Tuning a minibinder against bacterial acyl carrier protein

The starting design is a 73-residue minibinder that rests its first and third helices against bacterial acyl carrier protein. All the complexes here are computer models, and the binding outcomes are predicted from them rather than measured.

Target sequence: MSVEEEVKEAIVQTLSVKPEEVKVEEKLSDSLGVDSTEMVDLTVALEKKFGVKIDAKEITKSSSPQEIVTLIESKKAAS

Starting binder: PAMSEERRREFVDRLITRHAEFYGVPRTPELDGLVEAGVEEARRRVDVNDDDAIVIALAETVRRVAREARARQ

The predicted pose of the binder on its target:
Amino acid sequence: MSVEEEVKEAIVQTLSVKPEEVKVEEKLSDSLGVDSTEMVDLTVALEKKFGVKIDAKEITKSSSPQEIVTLIESKKAAS
Amino acid sequence: PAMSEERRREFVDRLITRHAEFYGVPRTPELDGLVEAGVEEARRRVDVNDDDAIVIALAETVRRVAREARARQ
Repeated sequence: MSVEEEVKEAIVQTLSVKPEEVKVEEKLSDSLGVDSTEMVDLTVALEKKFGVKIDAKEITKSSSPQEIVTLIESKKAAS
Repeated sequence: PAMSEERRREFVDRLITRHAEFYGVPRTPELDGLVEAGVEEARRRVDVNDDDAIVIALAETVRRVAREARARQ
């Protein structure tokens, strides 16, 4: 699976939303109404899924799924 | 709205479980105590009315404590 597909799966599972509700270019706060605790929960889920370290401030409710994908791709390339 | 004490406790509890699993450390009463001490210190440094700042500080605290526990094994 691609990084984008895996990130979308993590969003769907962690936030209990439908795949079609995940809008890759929109801020998660705007599209899904997520708050800071949900963003931390998502960060932890992503760390586990990809085996990378993600500090809590690197991914925020103002992040879009596309920005999250870019961050994870960069961390995988540096590992 | 400001995070209730019950909601804070539940959030910290989830974080302890997840970070202990990530770092491969057992979740013991000692680990929980270290987290609580770090949480109290963080709450004194952060504007408790800023929910985003307190949430980030709690997450950073739990991760640091779990990582330090891994280093002591």

On binder helix 1, F11 packs against target T37 and V40, while salt bridges join R7 to target D35, R14 and R18 to target D41, and E21 to target K48. On helix 3, V55, I56 and A59 add nonpolar packing, D52 makes polar contacts, and R67 sits near the like charge of target K53. Each mutant carries swaps in the binder and is compared with the baseline, the best design so far.

1. F11I replaces the helix 1 ring lying on target T37 and V40. For this binder, the swap is predicted to hinder binding. The model finds no reliable pose, so the reason is a guess: a smaller, branched side chain may not cover the patch as phenylalanine does.

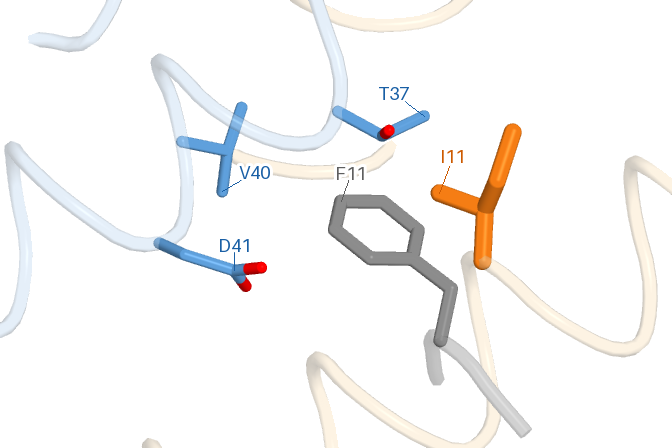
F11I beside target T37, V40 and D41, with the old side chain gray, the new one orange and target residues blue. Here and below, any dashes link polar atoms that lie close in one sampled model; a bond that most other predictions lack is treated as absent in the text.

2. V55F enlarges a helix 3 residue nestled against target S36 and T37. In this variant, modelled recognition of the target is poorer. No convincing complex forms, perhaps because the space is too tight for a ring.

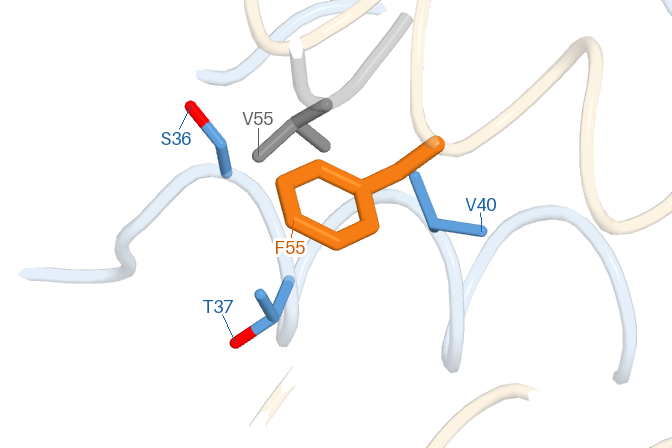
V55F with target S36, T37 and V40.

3. R18A removes a helix 1 arginine that pairs with target D41. As a result, predicted affinity increases, and R18A joins the baseline. The alanine only grazes target V44. Binder R14 already pairs with target D41, so another arginine one turn away may add more crowding and repulsion than attraction.

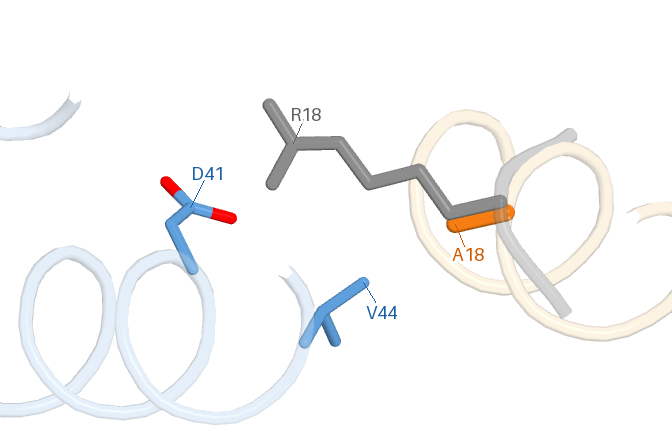
R18A with target D41 and V44.

4. D52N+E60L removes two acids from helix 3. D52 hydrogen-bonds to target S36 and pairs with target K61, while E60 pairs with target K57. This form is expected to grip the target far less tightly. It has no dependable pose. Losing the partners for those lysines is a plausible cause, though the swaps cannot be judged separately here.

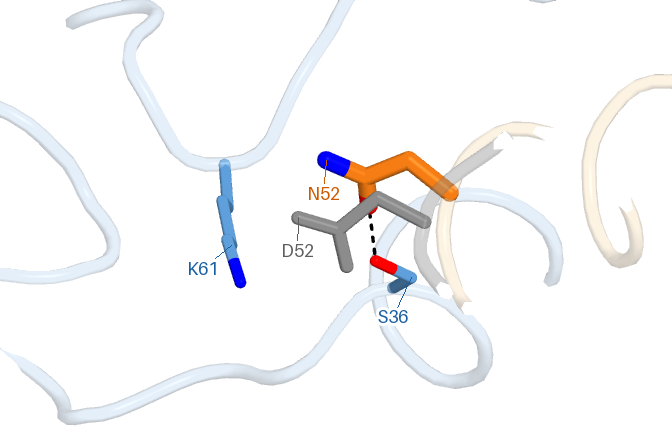
D52N with target S36 and K61.

5. F11I again replaces the ring on target T37 and V40, now with R18A present. In silico, it should sharply lower affinity. Docking is again uncertain, suggesting that the improved baseline still depends on the ring.

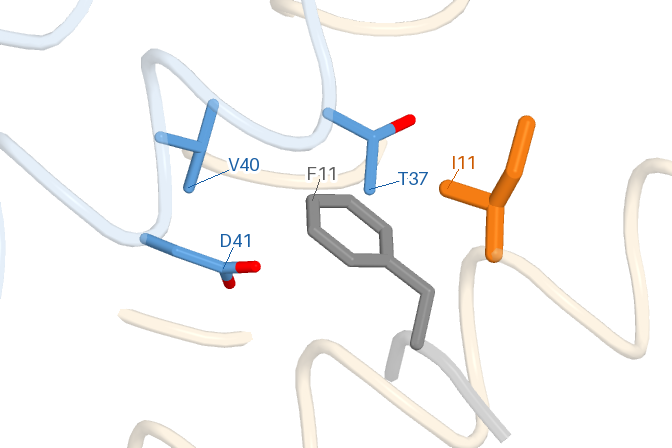
F11I with target T37, V40 and D41.

6. F11H puts a smaller, polar ring in place of the one on target T37 and V40. For this binder, the swap greatly hinders predicted binding. No clear binding mode emerges. Aromatic character alone seems insufficient, and phenylalanine's size and hydrophobicity probably matter too.

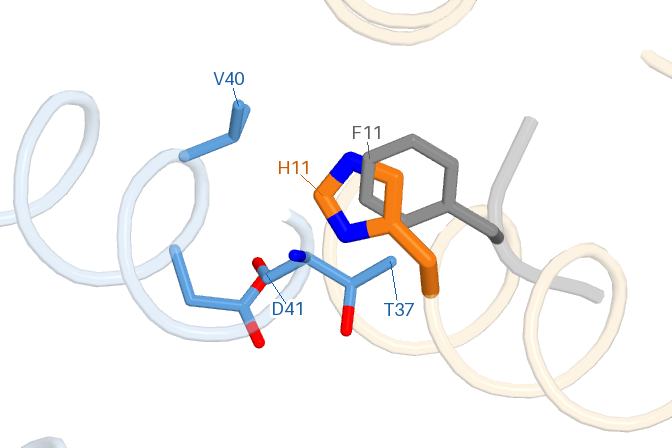
F11H with target T37, V40 and D41.

7. D51H+R70K changes two helix 3 residues, neither in steady contact with the target. In this variant, computed recognition is better, and both swaps are carried forward. H51 brushes target D35 and T37, K70 makes no lasting contact, and binder L15 now packs against target V40. Removing an acid near target D35 may ease repulsion, but neither swap is tested alone.

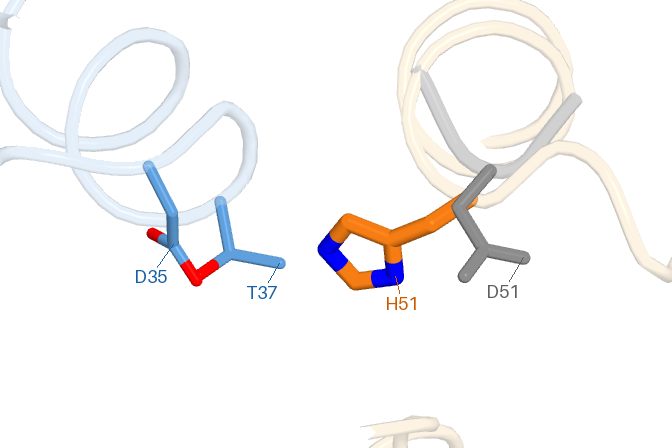
D51H with target D35 and T37.

8. R14Y+A59F replaces the helix 1 arginine paired with target D41 and the helix 3 alanine against target V40. As a result, predicted affinity decreases steeply. Y14 lies on target V44, F59 meets target V40 and A56, and binder D52 gains packing with target S36. However, the salt bridge is gone and binder L15 loses target V40, losses the new packing apparently cannot repay.

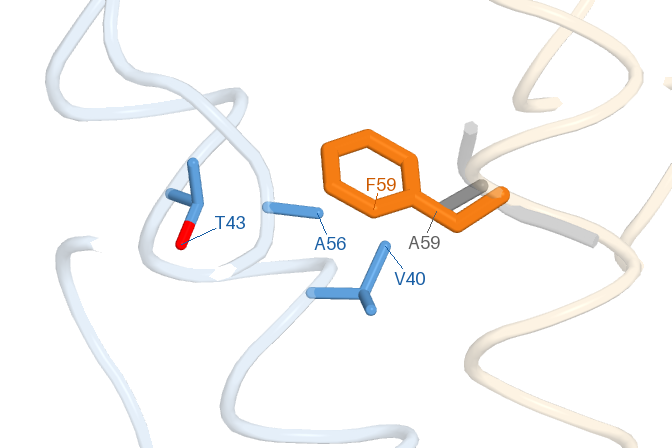
A59F with target V40, T43 and A56.

9. H51D+V55S restores the acid where histidine skims target D35 and T37, and shrinks the valine on target S36 and T37. This form is predicted to grip the target much less tightly. D51 grazes target S36, and S55 keeps that residue but loses target T37. Binder I56 gains contact with target A56, while L15 loses target V40. Reduced nonpolar packing and the returning negative charge could both contribute.

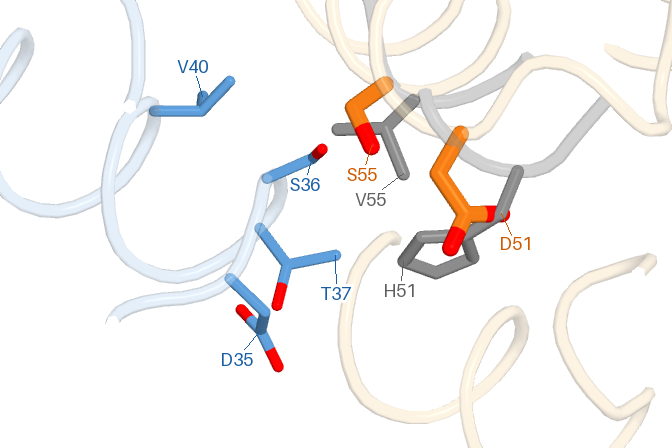
H51D+V55S with target D35, S36, T37 and V40.

10. E60R reverses the charge of the helix 3 residue paired with target K57. In silico, it should lower affinity substantially. The model cannot place the binder reliably, probably because an attraction to the lysine becomes a repulsion.

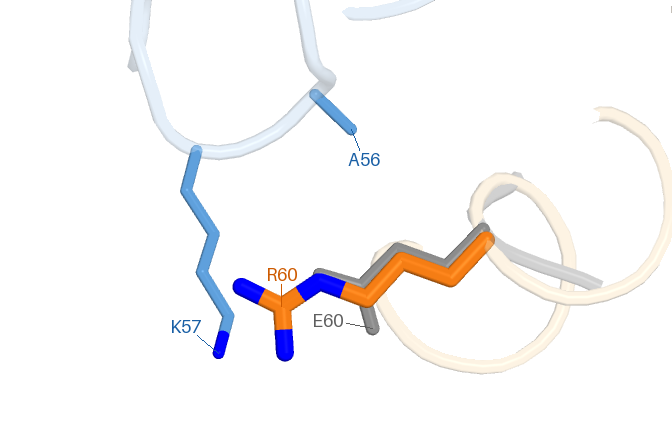
E60R laid onto the earlier design's pose, with target A56 and K57.

11. A59F, alone this time, enlarges the alanine against target V40. For this binder, the swap is roughly neutral for predicted binding, and it is not kept. The ring reaches target V40, T43 and A56 while binder L15 loses target V40, possibly an even trade. That points to R14Y, alone or in combination, as the trouble in mutant 8.

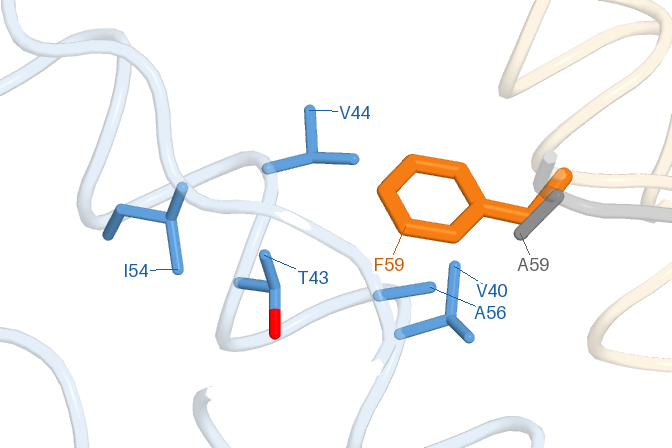
A59F with target V40, T43, V44, I54 and A56.

12. F11I takes the ring off target T37 and V40 in the baseline that now includes D51H+R70K. In this variant, modelled recognition is far poorer. There is no trustworthy pose, so the gains elsewhere do not appear to substitute for phenylalanine.

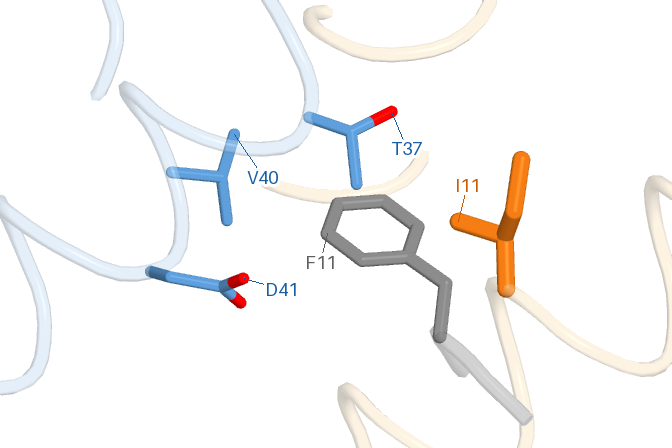
F11I with target T37, V40 and D41.

13. H19K changes a helix 1 histidine that only lightly touches target V44 and E47. As a result, computed affinity decreases sharply, and the complex is poorly defined. The contacts do not explain this, especially as a lysine near a glutamate looks reasonable on paper.

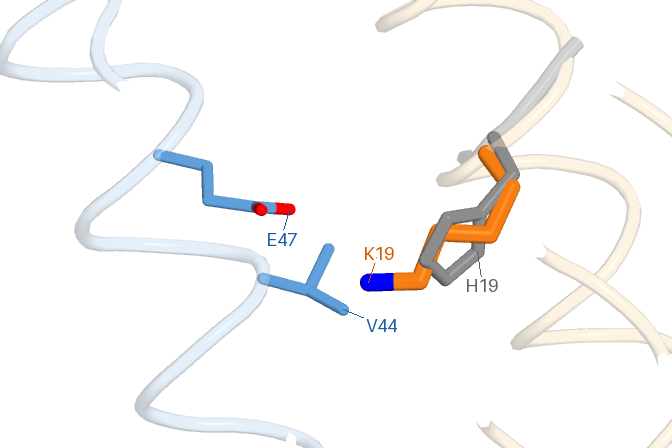
H19K laid onto the earlier design's pose, with target V44 and E47.

14. L15R puts a charge where helix 1 leucine rests on target V40. This form is expected to grip the target far less tightly. It finds no settled pose, plausibly because burying arginine against a nonpolar patch strips water from its charge with little in return.

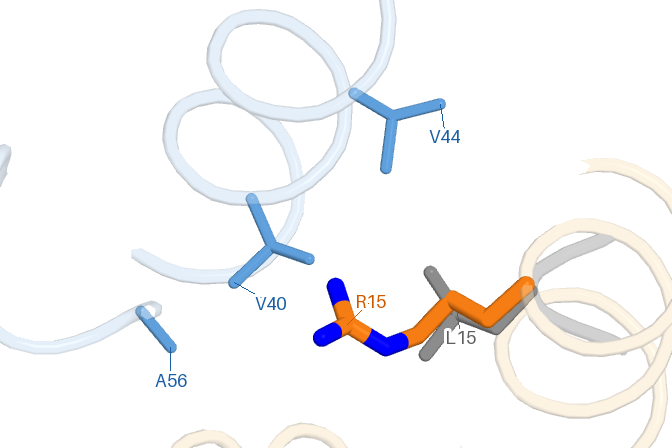
L15R laid onto the earlier design's pose, with target V40, V44 and A56.

15. F11Y adds a hydroxyl to the ring on target T37 and V40. In silico, it should greatly lower affinity. Even this small addition leaves the pose uncertain. Taken with isoleucine and histidine, it suggests a snug nonpolar site with no room or partner for a hydroxyl.

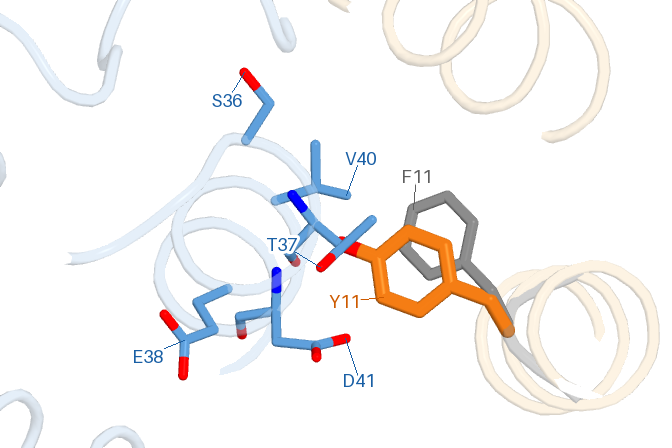
F11Y laid onto the earlier design's pose, with target S36, T37, E38, V40 and D41.

16. R63A trims a helix 3 arginine that pairs with target E47, lies against target K53 and hydrogen-bonds to the backbone of target I54. For this binder, the swap helps predicted binding, and it enters the baseline. A63 makes no persistent target contact, so the contacts do not account for the gain. Perhaps holding a flexible, positive side chain beside target K53 costs more than its bonds return.

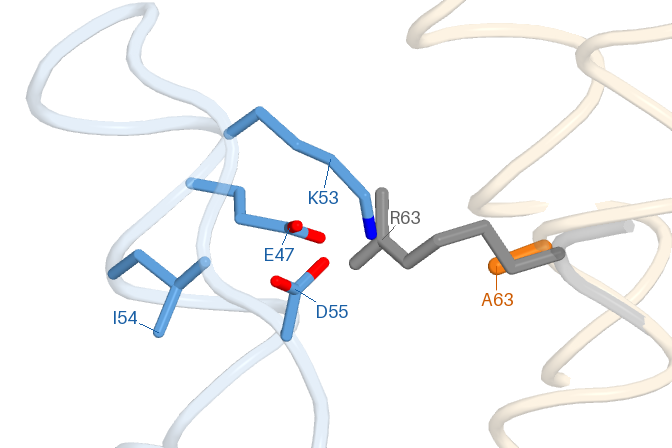
R63A with target E47, K53, I54 and D55.

17. A18Y+F22T moves bulk along helix 1, where A18 grazes target V44 and F22 lies across target E47, V52 and K53. In this variant, predicted recognition is poorer. Y18 packs against target V44 and K48 and hydrogen-bonds to target E47, but T22 only brushes target K53, and binder E21 loses its bridge to target K48. Those losses probably outweigh the tyrosine's new contacts, though neither swap is isolated.

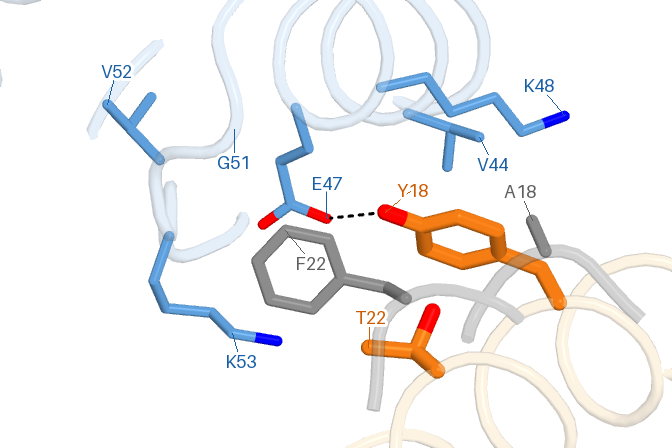
A18Y+F22T with target V44, E47, K48, G51, V52 and K53.

18. D52T replaces the helix 3 acid that engages target S36 and K61. As a result, modelled affinity decreases. Threonine keeps the hydrogen bond to target S36 but loses the salt bridge, which suggests that the charge itself is useful.

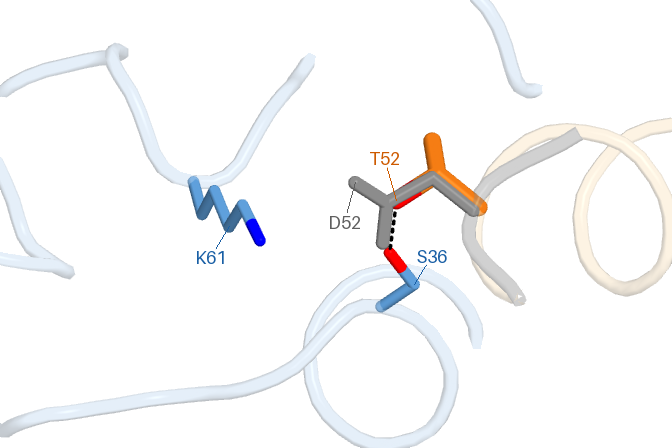
D52T with target S36 and K61.

19. F11E+L15M changes the ring on target T37 and V40 together with the leucine on target V40. This form is predicted to grip the target much less tightly. No credible pose remains. An acid on a nonpolar patch near target D41 is the likelier culprit, given the other F11 mutants, but L15M may contribute.

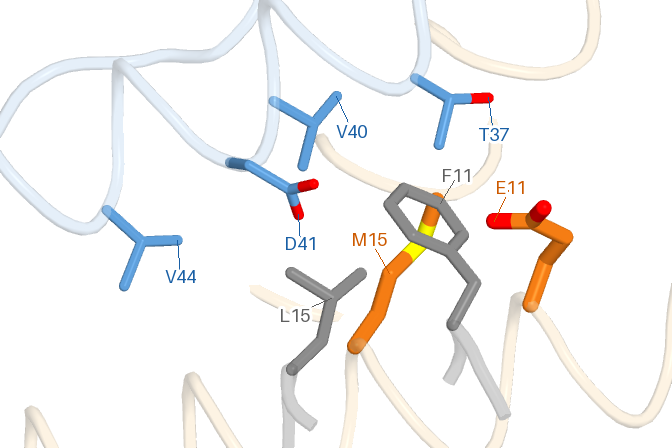
F11E+L15M with target T37, V40, D41 and V44.

The best design of the series is R18A+D51H+R63A+R70K. It has a confidently modelled interface and is predicted to bind far better than the start.

Final binder: PAMSEERRREFVDRLITAHAEFYGVPRTPELDGLVEAGVEEARRRVDVNDHDAIVIALAETVARVAREAKARQ

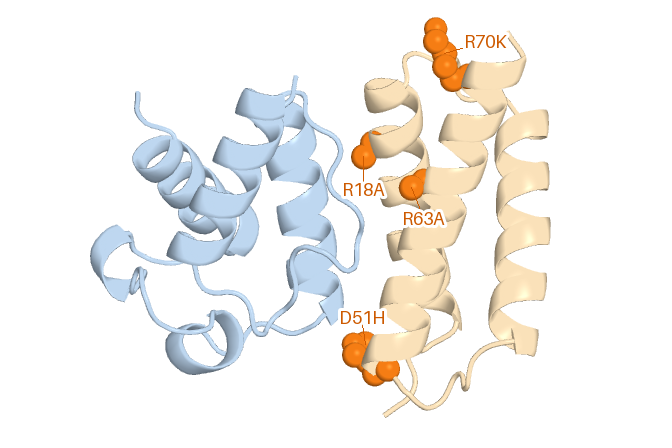
The whole final complex, with the target pale blue, the binder pale orange and side chains that differ from the start as orange spheres.

The predictions favor a nonpolar center over target T37 and V40: phenylalanine at binder position 11, leucine at 15 and a compact valine at 55. Position 59 accepts alanine or phenylalanine. Binder F22 extends the packing to target E47, V52 and K53, and I56 rests against target K57. Around that center, the models prefer matched charges, with binder R14 facing target D41, and binder E21, D52 and E60 facing target K48, K61 and K57 respectively.

They also favor alanine over arginine at binder positions 18 and 63, so a salt bridge is not automatically worth keeping. H51 and K70 are supported only as a pair, and H19 is best retained despite its light contact. On this computed evidence, avoid replacing F11, putting charge into the nonpolar center, crowding position 55, or removing the acids that face the target's lysines.